# Editing a nanobody against a DprA winged helix domain

The surface this nanobody covered was mostly helical, with a stretch of leucines bordered by acidic and basic side chains. It belongs to a DprA winged helix domain-containing protein from Bacteroidales.

Target sequence: MNYANLDRLKILDYLERCGNEASVIDIITYSGAEKLRVYSLITKMELNGEIKVLERTSFGAPTYVKII

Starting nanobody: DVQLVESGGGLVQAGGSLRLSCAASGFTDGIRIDYWGRQAPGKGREWVSGITVSGGYTAYASSVKGRFTISRDNAKNTLYLQMNNLKPEDTALYYCVKLPLDYSPEDGYLSEIAYWGQGTQVTVSS

Backbone model:
């Protein structure tokens, strides 16, 4: 709960600073969010309608996202 | 060289409302996340709500969602917590925290550079 909420805010802050979209690798590298939580948070934020995944790997992993 | 002063606590009946303020003095460069925490007697610290420095994104603990609203006024360097429909279980010392961008709870050491207020007591009677 506490760490996930903090990391969600870090990801959203970074996306906002980057013009509302960024690669997932850049999010992991620069947002300050814990990399082990980034993928699960992206999935949750997508399900909640907060972000849209624009690009994925062939195995379905998100690679580029935007704020809705 | 950042000082945080909370205010607005007090005694209130269940169902009532309070508005907490956290006034900051000094430079807050590099701070990207603010939050409110609380600590009830005999319990650990609980994260309550957070907000990005732009004010554009917020998060709430499930226990307060829908009742509490975090906001900020950057011109006044002040963080707010509007607390509605208060319950006895909201009784706690409420404190504000300012976090550097590179804070990681897993590192442990970065928590020593976060800025903390002394807290304001909120007591909700039934």
């Amino acid at each position: 709960m506490n760490y996930a909420n903090l990391d969600r805010l870090k990801i959203l802050d970074y996306l906002e600073r980057c013009g509302n979209e960024a690669s997932v690798i850049d999010i992991i590298t620069y947002s300050g969010a814990e990399k082990l939580r980034v993928y699960s948070l992206i999935t949750k934020m997508e399900l909640n309608g907060e972000i849209k995944v624009l690009e994925r790997t062939s195995f379905g992993a998100p690679t580029y996202v935007k704020i809705i | 060289d950042v000082q945080l002063v909370e205010s607005g606590g007090g005694l209130v009946q269940a169902g009532g409302s309070l508005r907490l303020s956290c006034a900051a003095s000094g430079f807050t460069d590099g701070i990207r996340i603010d939050y409110w925490g609380r600590q009830a007697p005999g319990k650990g610290r609980e994260w309550v709500s957070g907000i990005t420095v732009s004010g554009g994104y917020t998060a709430y603990a499930s226990s307060v969602k829908g009742r509490f609203t975090i906001s900020r006024d950057n011109a006044k360097n002040t963080l707010y917590l509007q607390m509605n429909n208060l319950k006895p279980e909201d009784t706690a010392l409420y404190y504000c925290v300012k976090l550097p961008l590179d804070y990681s709870p897993e590192d442990g050491y970065l928590s020593e550079i976060a800025y903390w207020g002394q807290g304001t007591q909120v007591t909700v009677s039934s």

All structures and binding outcomes here were computed by a model, and none was measured. Numbering runs sequentially along each chain, without an antibody scheme.

At the start, the binder's Ile33, Thr52, Ala59 and Leu99 covered the target's Leu6 and Leu9, while framework residue Trp47 lay against the target's Asn2 and Asn5. Each candidate was built on the running best and compared with it.

## Y109T

The binder's Tyr109, in CDR3, had no lasting contact with the target. With threonine there, the candidate was predicted to bind more tightly and became the running best. Thr109 made no lasting contact either, so the contacts leave the gain unexplained.

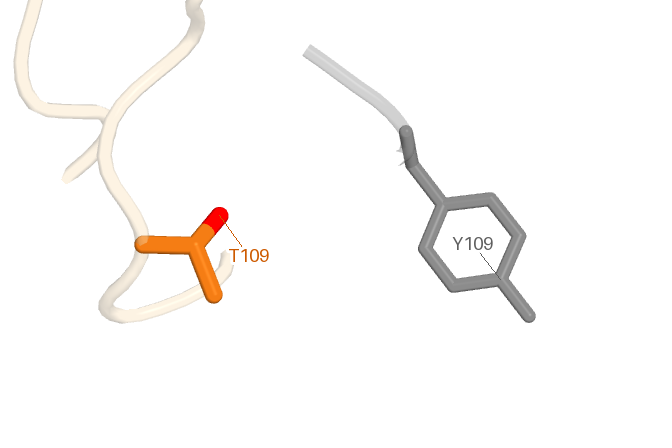
Y109T, with the old side chain gray and the new one orange; no target residue, otherwise blue, is near enough to appear. These views use one predicted model apiece and draw its polar contacts as dashes; the discussion ignores those that don't recur across predictions.

## Y35H + L99V

The binder's Tyr35 (CDR1) grazed the target's Leu6, and its Leu99 (CDR3) grazed Lys10. By the model, this pair was far less likely to bind, and it was dropped. No reliable docked structure emerged. Both replacements were smaller and may have covered the helix poorly, but their effects could not be separated.

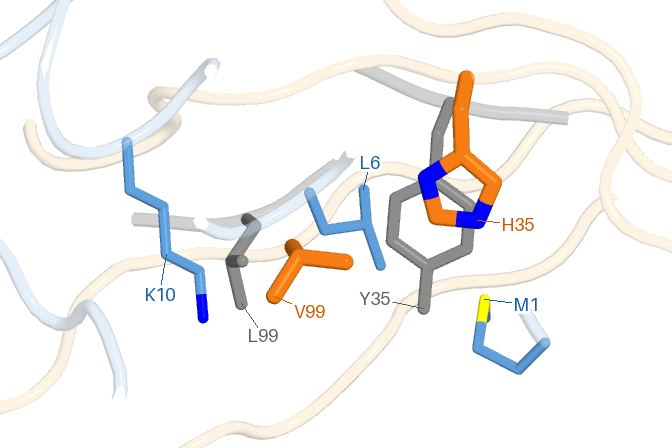
Y35H + L99V near the target's Met1, Leu6 and Lys10.

## P100R + P105R

Neither CDR3 proline held a contact with the target. Two arginines were predicted to bind more tightly, and both were carried forward. Neither formed a lasting contact in this structure, and the binder's Leu101 eased off the target's Lys10. Proline restricts the backbone, so a freer loop is one possible explanation.

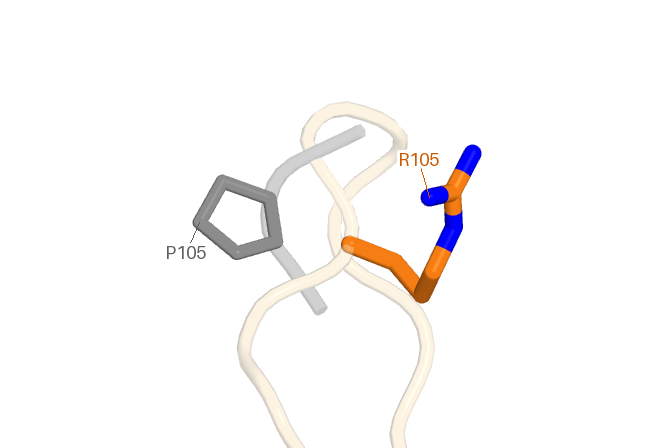
P105R, with no target residue close enough to be drawn.

## Y57S + L101K

The binder's Tyr57 (CDR2) rested against the target's Leu12, Glu16 and Ile67, while its Leu101 brushed Lys10 and Ser31. The candidate was predicted to bind much more weakly and was set aside. Ser57 kept Leu12 and hydrogen-bonded to Glu16 but lost Ile67. Lys101 only skimmed the target's Tyr30, which the binder's Tyr103 had left. Lost nonpolar contact probably outweighed the polar gains.

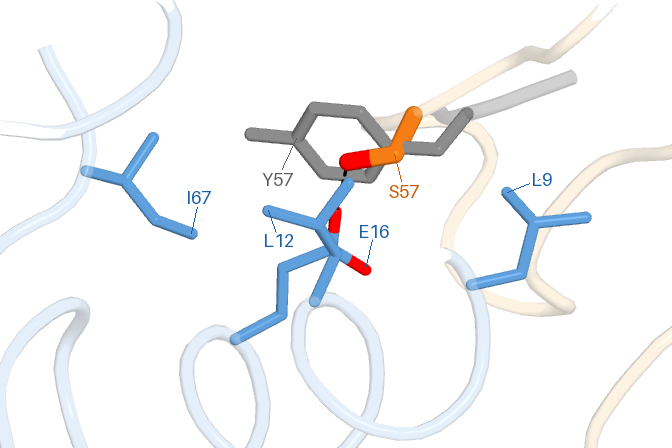
Y57S beside the target's Leu12, Glu16 and Ile67.

## G50R

The binder's Gly50, in CDR2, just reached the target's Leu9. Arginine made the design far less likely to bind, by the model, so glycine stayed. Arg50 hydrogen-bonded to the target's Asn5 and Asn2 backbone and lay against Leu6 and Leu9. However, the binder's Tyr57 lost Ile67 and its Ala59 lost Leu9, suggesting that the long side chain disturbed its neighbors' fit.

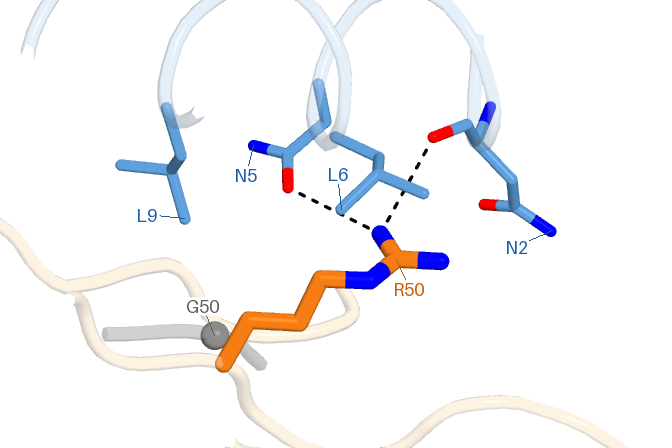
G50R among the target's Asn2, Asn5, Leu6 and Leu9.

## T52L + Y57K

In CDR2, Thr52 touched the target's Leu9 and Asp13, and Tyr57 spanned Leu12, Glu16 and Ile67. Predicted binding was about the same, leaving the running best in place. Lys57 kept only Leu12, while Leu52 added Leu12 to the threonine's contacts. The larger hydrophobic residue may have offset the missing ring, though neither edit was tested alone.

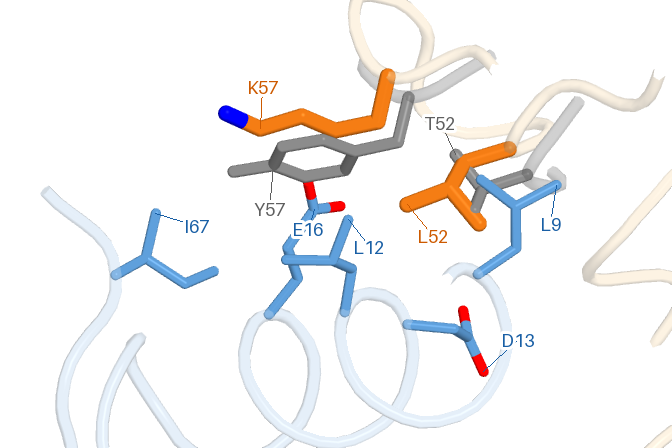
T52L + Y57K with the target's Leu9, Leu12, Asp13, Glu16 and Ile67.

## G50S + Y103F

The binder's Gly50 sat at the edge of the target's Leu9, and Tyr103 (CDR3) leaned on the target's Tyr30. This candidate was predicted to bind more weakly and was discarded. Phe103 retained Tyr30, and Ser50 brushed Leu6 and Leu9. The binder's Thr58 lost its backbone hydrogen bond to the target's Arg8, and Tyr57 again lost Ile67. That fits crowding at position 50, although the missing tyrosine hydroxyl could also have mattered.

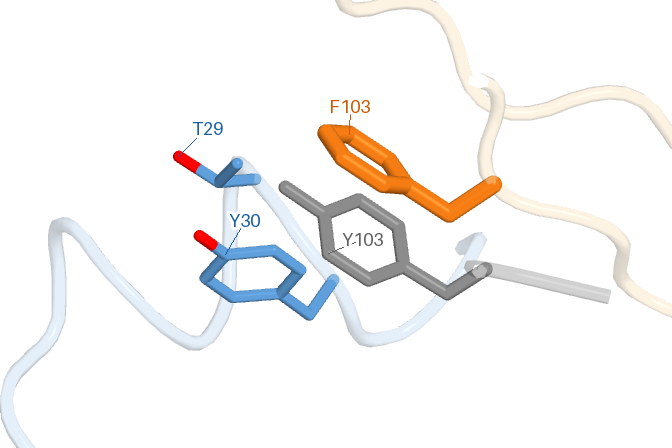
Y103F next to the target's Thr29 and Tyr30.

## Y57S

Here serine alone replaced the binder's Tyr57, the ring against the target's Leu12, Glu16 and Ile67. By the model, the design was less likely to bind, and it was not kept. Ser57 held only Leu12, presumably being too short to cover the patch. The drop was smaller than with Y57S + L101K, implying that Lys101 had carried its own cost.

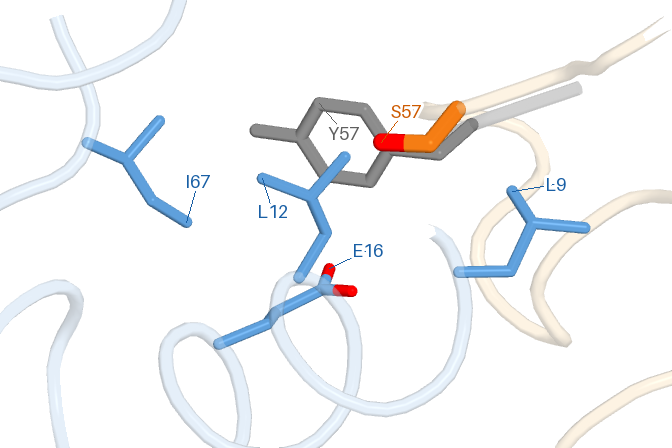
Y57S with the target's Leu9, Leu12, Glu16 and Ile67.

## S54N + Y57M

The binder's Ser54 (CDR2) hydrogen-bonded to the target's Glu16, which Tyr57 also touched along with Leu12 and Ile67. The pair was predicted to bind more weakly and went no further. Asn54 merely grazed Glu16, and Met57 kept Leu12 and Glu16 but missed Ile67. Either loss could have been responsible.

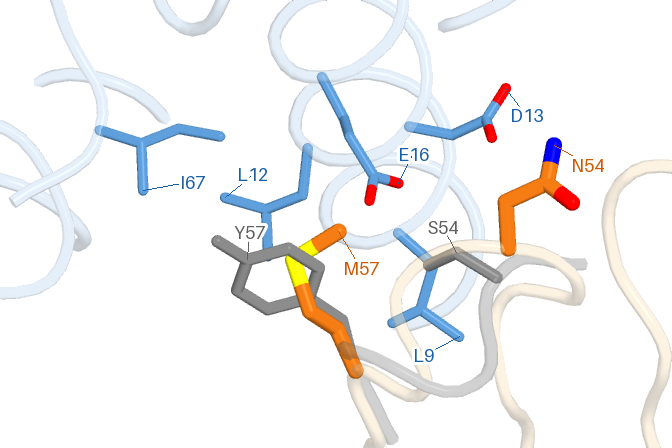
S54N + Y57M near the target's Leu12, Asp13, Glu16 and Ile67.

## Y57I

Isoleucine took the place of the binder's Tyr57 over the target's Leu12, Glu16 and Ile67. The model made this candidate less likely to bind, so tyrosine remained. Ile57 settled against Leu9 and Leu12, giving up Glu16 and Ile67. Hydrophobicity apparently was not enough without the ring's shape and reach.

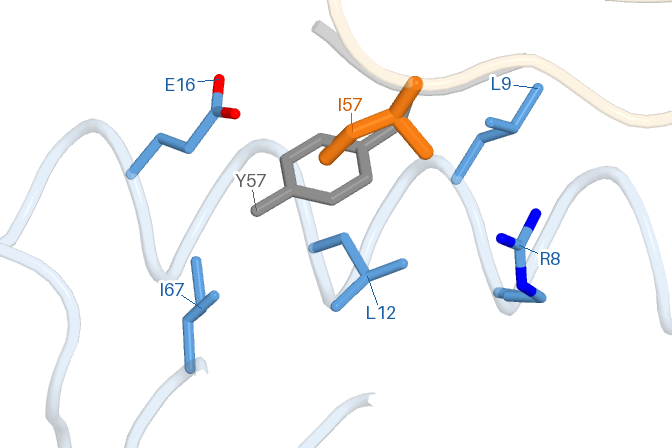
Y57I among the target's Leu9, Leu12, Glu16 and Ile67.

## Y35K + E112V

In the running best, Tyr35 lay against the target's Met1, and Glu112 (CDR3) formed a salt bridge with the target's Lys10. The candidate was predicted to bind far more weakly and was rejected. Lys35 only brushed Leu6, and Val112 held no contact. Losing an aromatic contact and a charge pair could both have hurt.

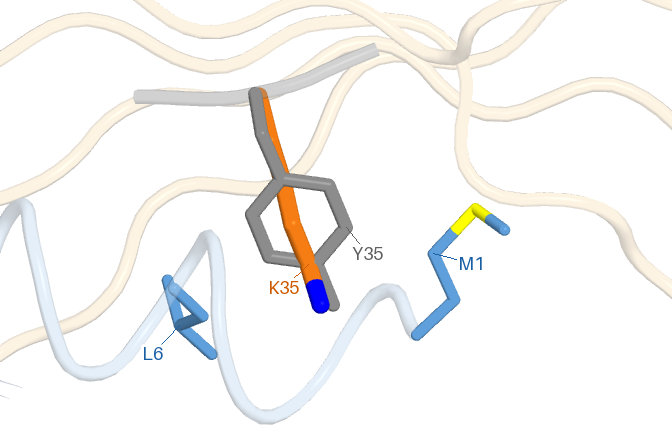
Y35K near the target's Met1 and Leu6.

## Y57R

Arginine replaced the binder's Tyr57, which touched the target's acidic Glu16 as well as Leu12 and Ile67. This design was less likely to bind, by the model, and was dropped. Arg57 kept Leu12 and formed a salt bridge with Glu16, but lost Ile67. The charge pair seemingly could not make up for the aromatic surface.

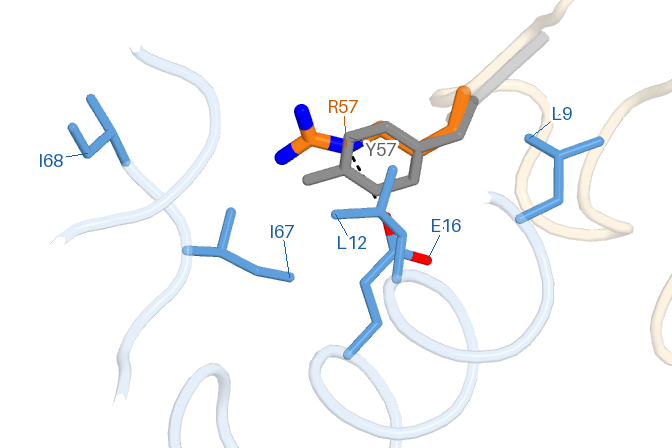
Y57R beside the target's Leu12, Glu16 and Ile67.

## Y57S + R100P

This candidate removed the binder's Tyr57 from the target's Leu12, Glu16 and Ile67, and returned Arg100, which had no lasting contact, to proline. It was predicted to bind much more weakly and was not adopted. Ser57 touched Leu12 and hydrogen-bonded to Glu16, while Pro100 stayed off the target. The binder's Tyr103 also left Tyr30. Since Y57S alone cost less, Arg100 probably helped indirectly, perhaps through loop shape.

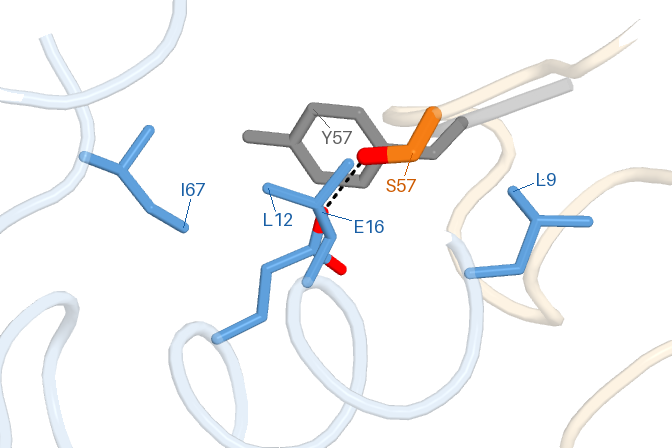
Y57S facing the target's Leu9, Leu12, Glu16 and Ile67.

## T52Y + Y57L

The binder's Thr52 sat against the target's Leu9 and Asp13, with Tyr57 nearby on Leu12, Glu16 and Ile67. By the model, the pair was far less likely to bind, and the running best stood. The complex could not be placed reliably. Position 52 had accepted leucine in another pairing, so tyrosine may have been too bulky, on top of the ring's loss at 57.

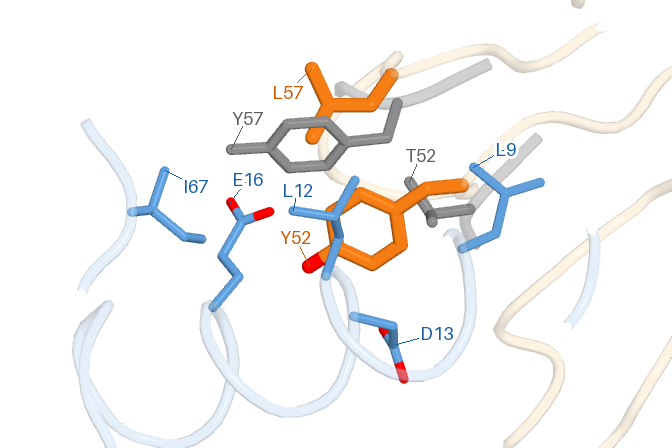
T52Y + Y57L with the target's Leu9, Leu12, Asp13, Glu16 and Ile67.

## D107L + L110F

In CDR3, Asp107 had no lasting target contact, and Leu110 skimmed the target's Tyr30, Ser31 and Gly32. The candidate was predicted to bind more tightly and became the running best. Phe110 settled firmly against those same residues, and the binder's Leu101 gained a backbone hydrogen bond to the target's Arg17. The broad ring plausibly covered this helix end better, but Leu107, though out of contact, may have contributed too.

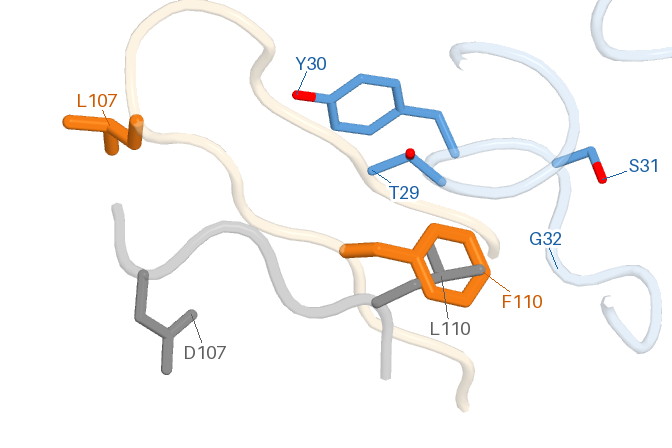
D107L + L110F near the target's Thr29, Tyr30, Ser31 and Gly32.

## L99F + R105G

The binder's Leu99 rested on the target's Leu6, and Arg105 by now formed a salt bridge with Asp26 and lay against Tyr30. This pair was predicted to bind far more weakly and was discarded. Phe99 still touched Leu6, but Gly105 held nothing, and the Leu101 hydrogen bond disappeared. Losing the arginine is a likely cause, although the bulkier Phe99 may also have strained the fit.

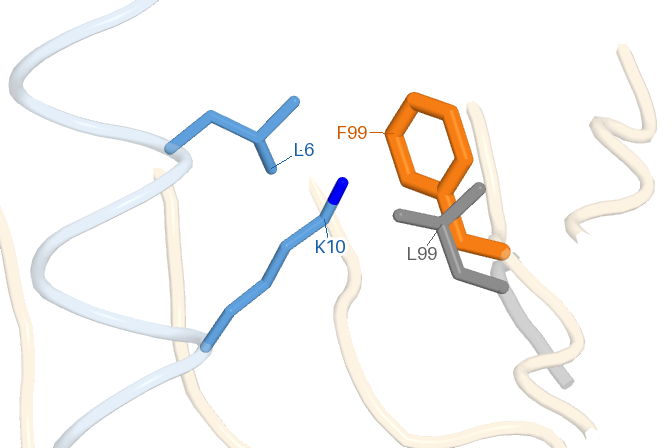
L99F beside the target's Leu6 and Lys10.

## R32D + Y57N

The binder's Arg32 (CDR1) formed a salt bridge with the target's Asp13 and lay against Arg17 despite their like charges. Tyr57 still covered Leu12, Glu16 and Ile67. The model made the candidate much less likely to bind, and it was dropped. Asp32 had no lasting contact, perhaps repelled by Asp13. Asn57 kept Leu12 and hydrogen-bonded to Glu16, but lost Ile67.

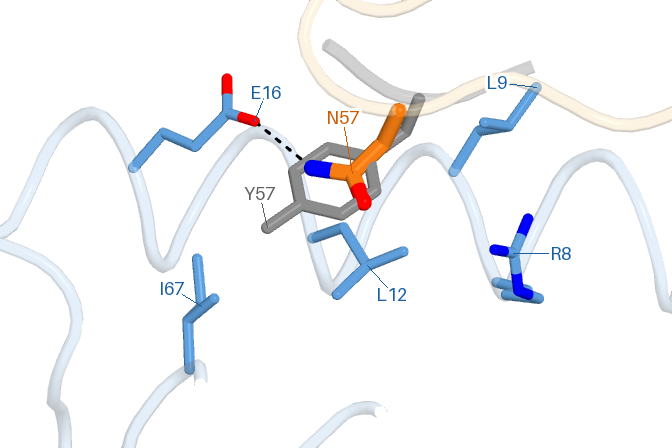
Y57N near the target's Arg8, Leu12, Glu16 and Ile67.

## R32M

Uncharged methionine replaced the binder's Arg32, which touched the target's Asp13 and Arg17. The design was predicted to bind far more weakly, so arginine stayed. Met32 held neither residue, and the binder's Leu101 lost its hydrogen bond to Arg17. The Asp13 salt bridge evidently mattered more than any repulsion from Arg17.

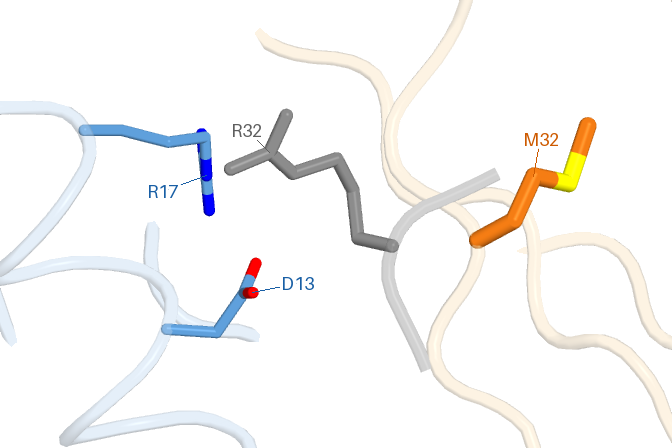
R32M opposite the target's Asp13 and Arg17.

## The final design and what this target wants

The best design combined Y109T, P100R + P105R and D107L + L110F. It was predicted to bind far more tightly than the start, with a confidently modelled interface.

Final nanobody: DVQLVESGGGLVQAGGSLRLSCAASGFTDGIRIDYWGRQAPGKGREWVSGITVSGGYTAYASSVKGRFTISRDNAKNTLYLQMNNLKPEDTALYYCVKLRLDYSRELGTFSEIAYWGQGTQVTVSS

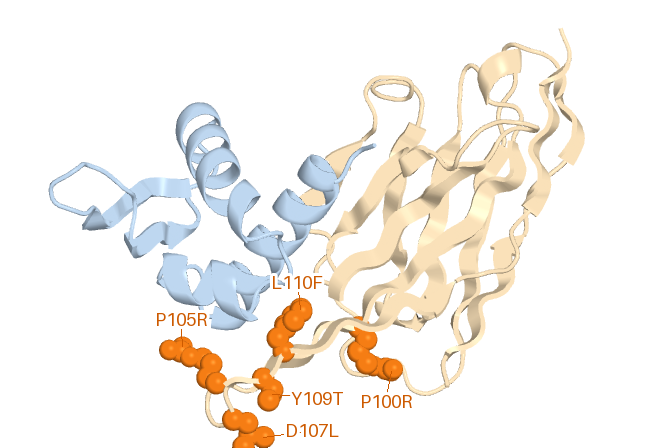
The final complex, with the target pale blue, the binder pale orange and the changed side chains as orange spheres.

The predictions favor nonpolar cover over the target's Leu6 and Leu9, supplied by the binder's Ile33, Tyr35, Trp47, Ala59 and Leu99, with glycine leaving room at 50. They favor tyrosine at 57, the only residue tried there that reached the target's Ile67, and aromatic rings at 103 and 110 against the target's Tyr30.

Around that core, they favor complementary partners, most clearly the binder's Arg32 for the target's Asp13. Evidence from paired edits also supports Arg105 for Asp26, Glu112 for Lys10 and Ser54 for Glu16. Thr109 and Arg100 appeared to help without touching the target.

The predictions argue against arginine at 50, lysine at 101, proline at 100, removing the positive charge at 32, and trading the ring at 57 for a hydrogen bond or salt bridge.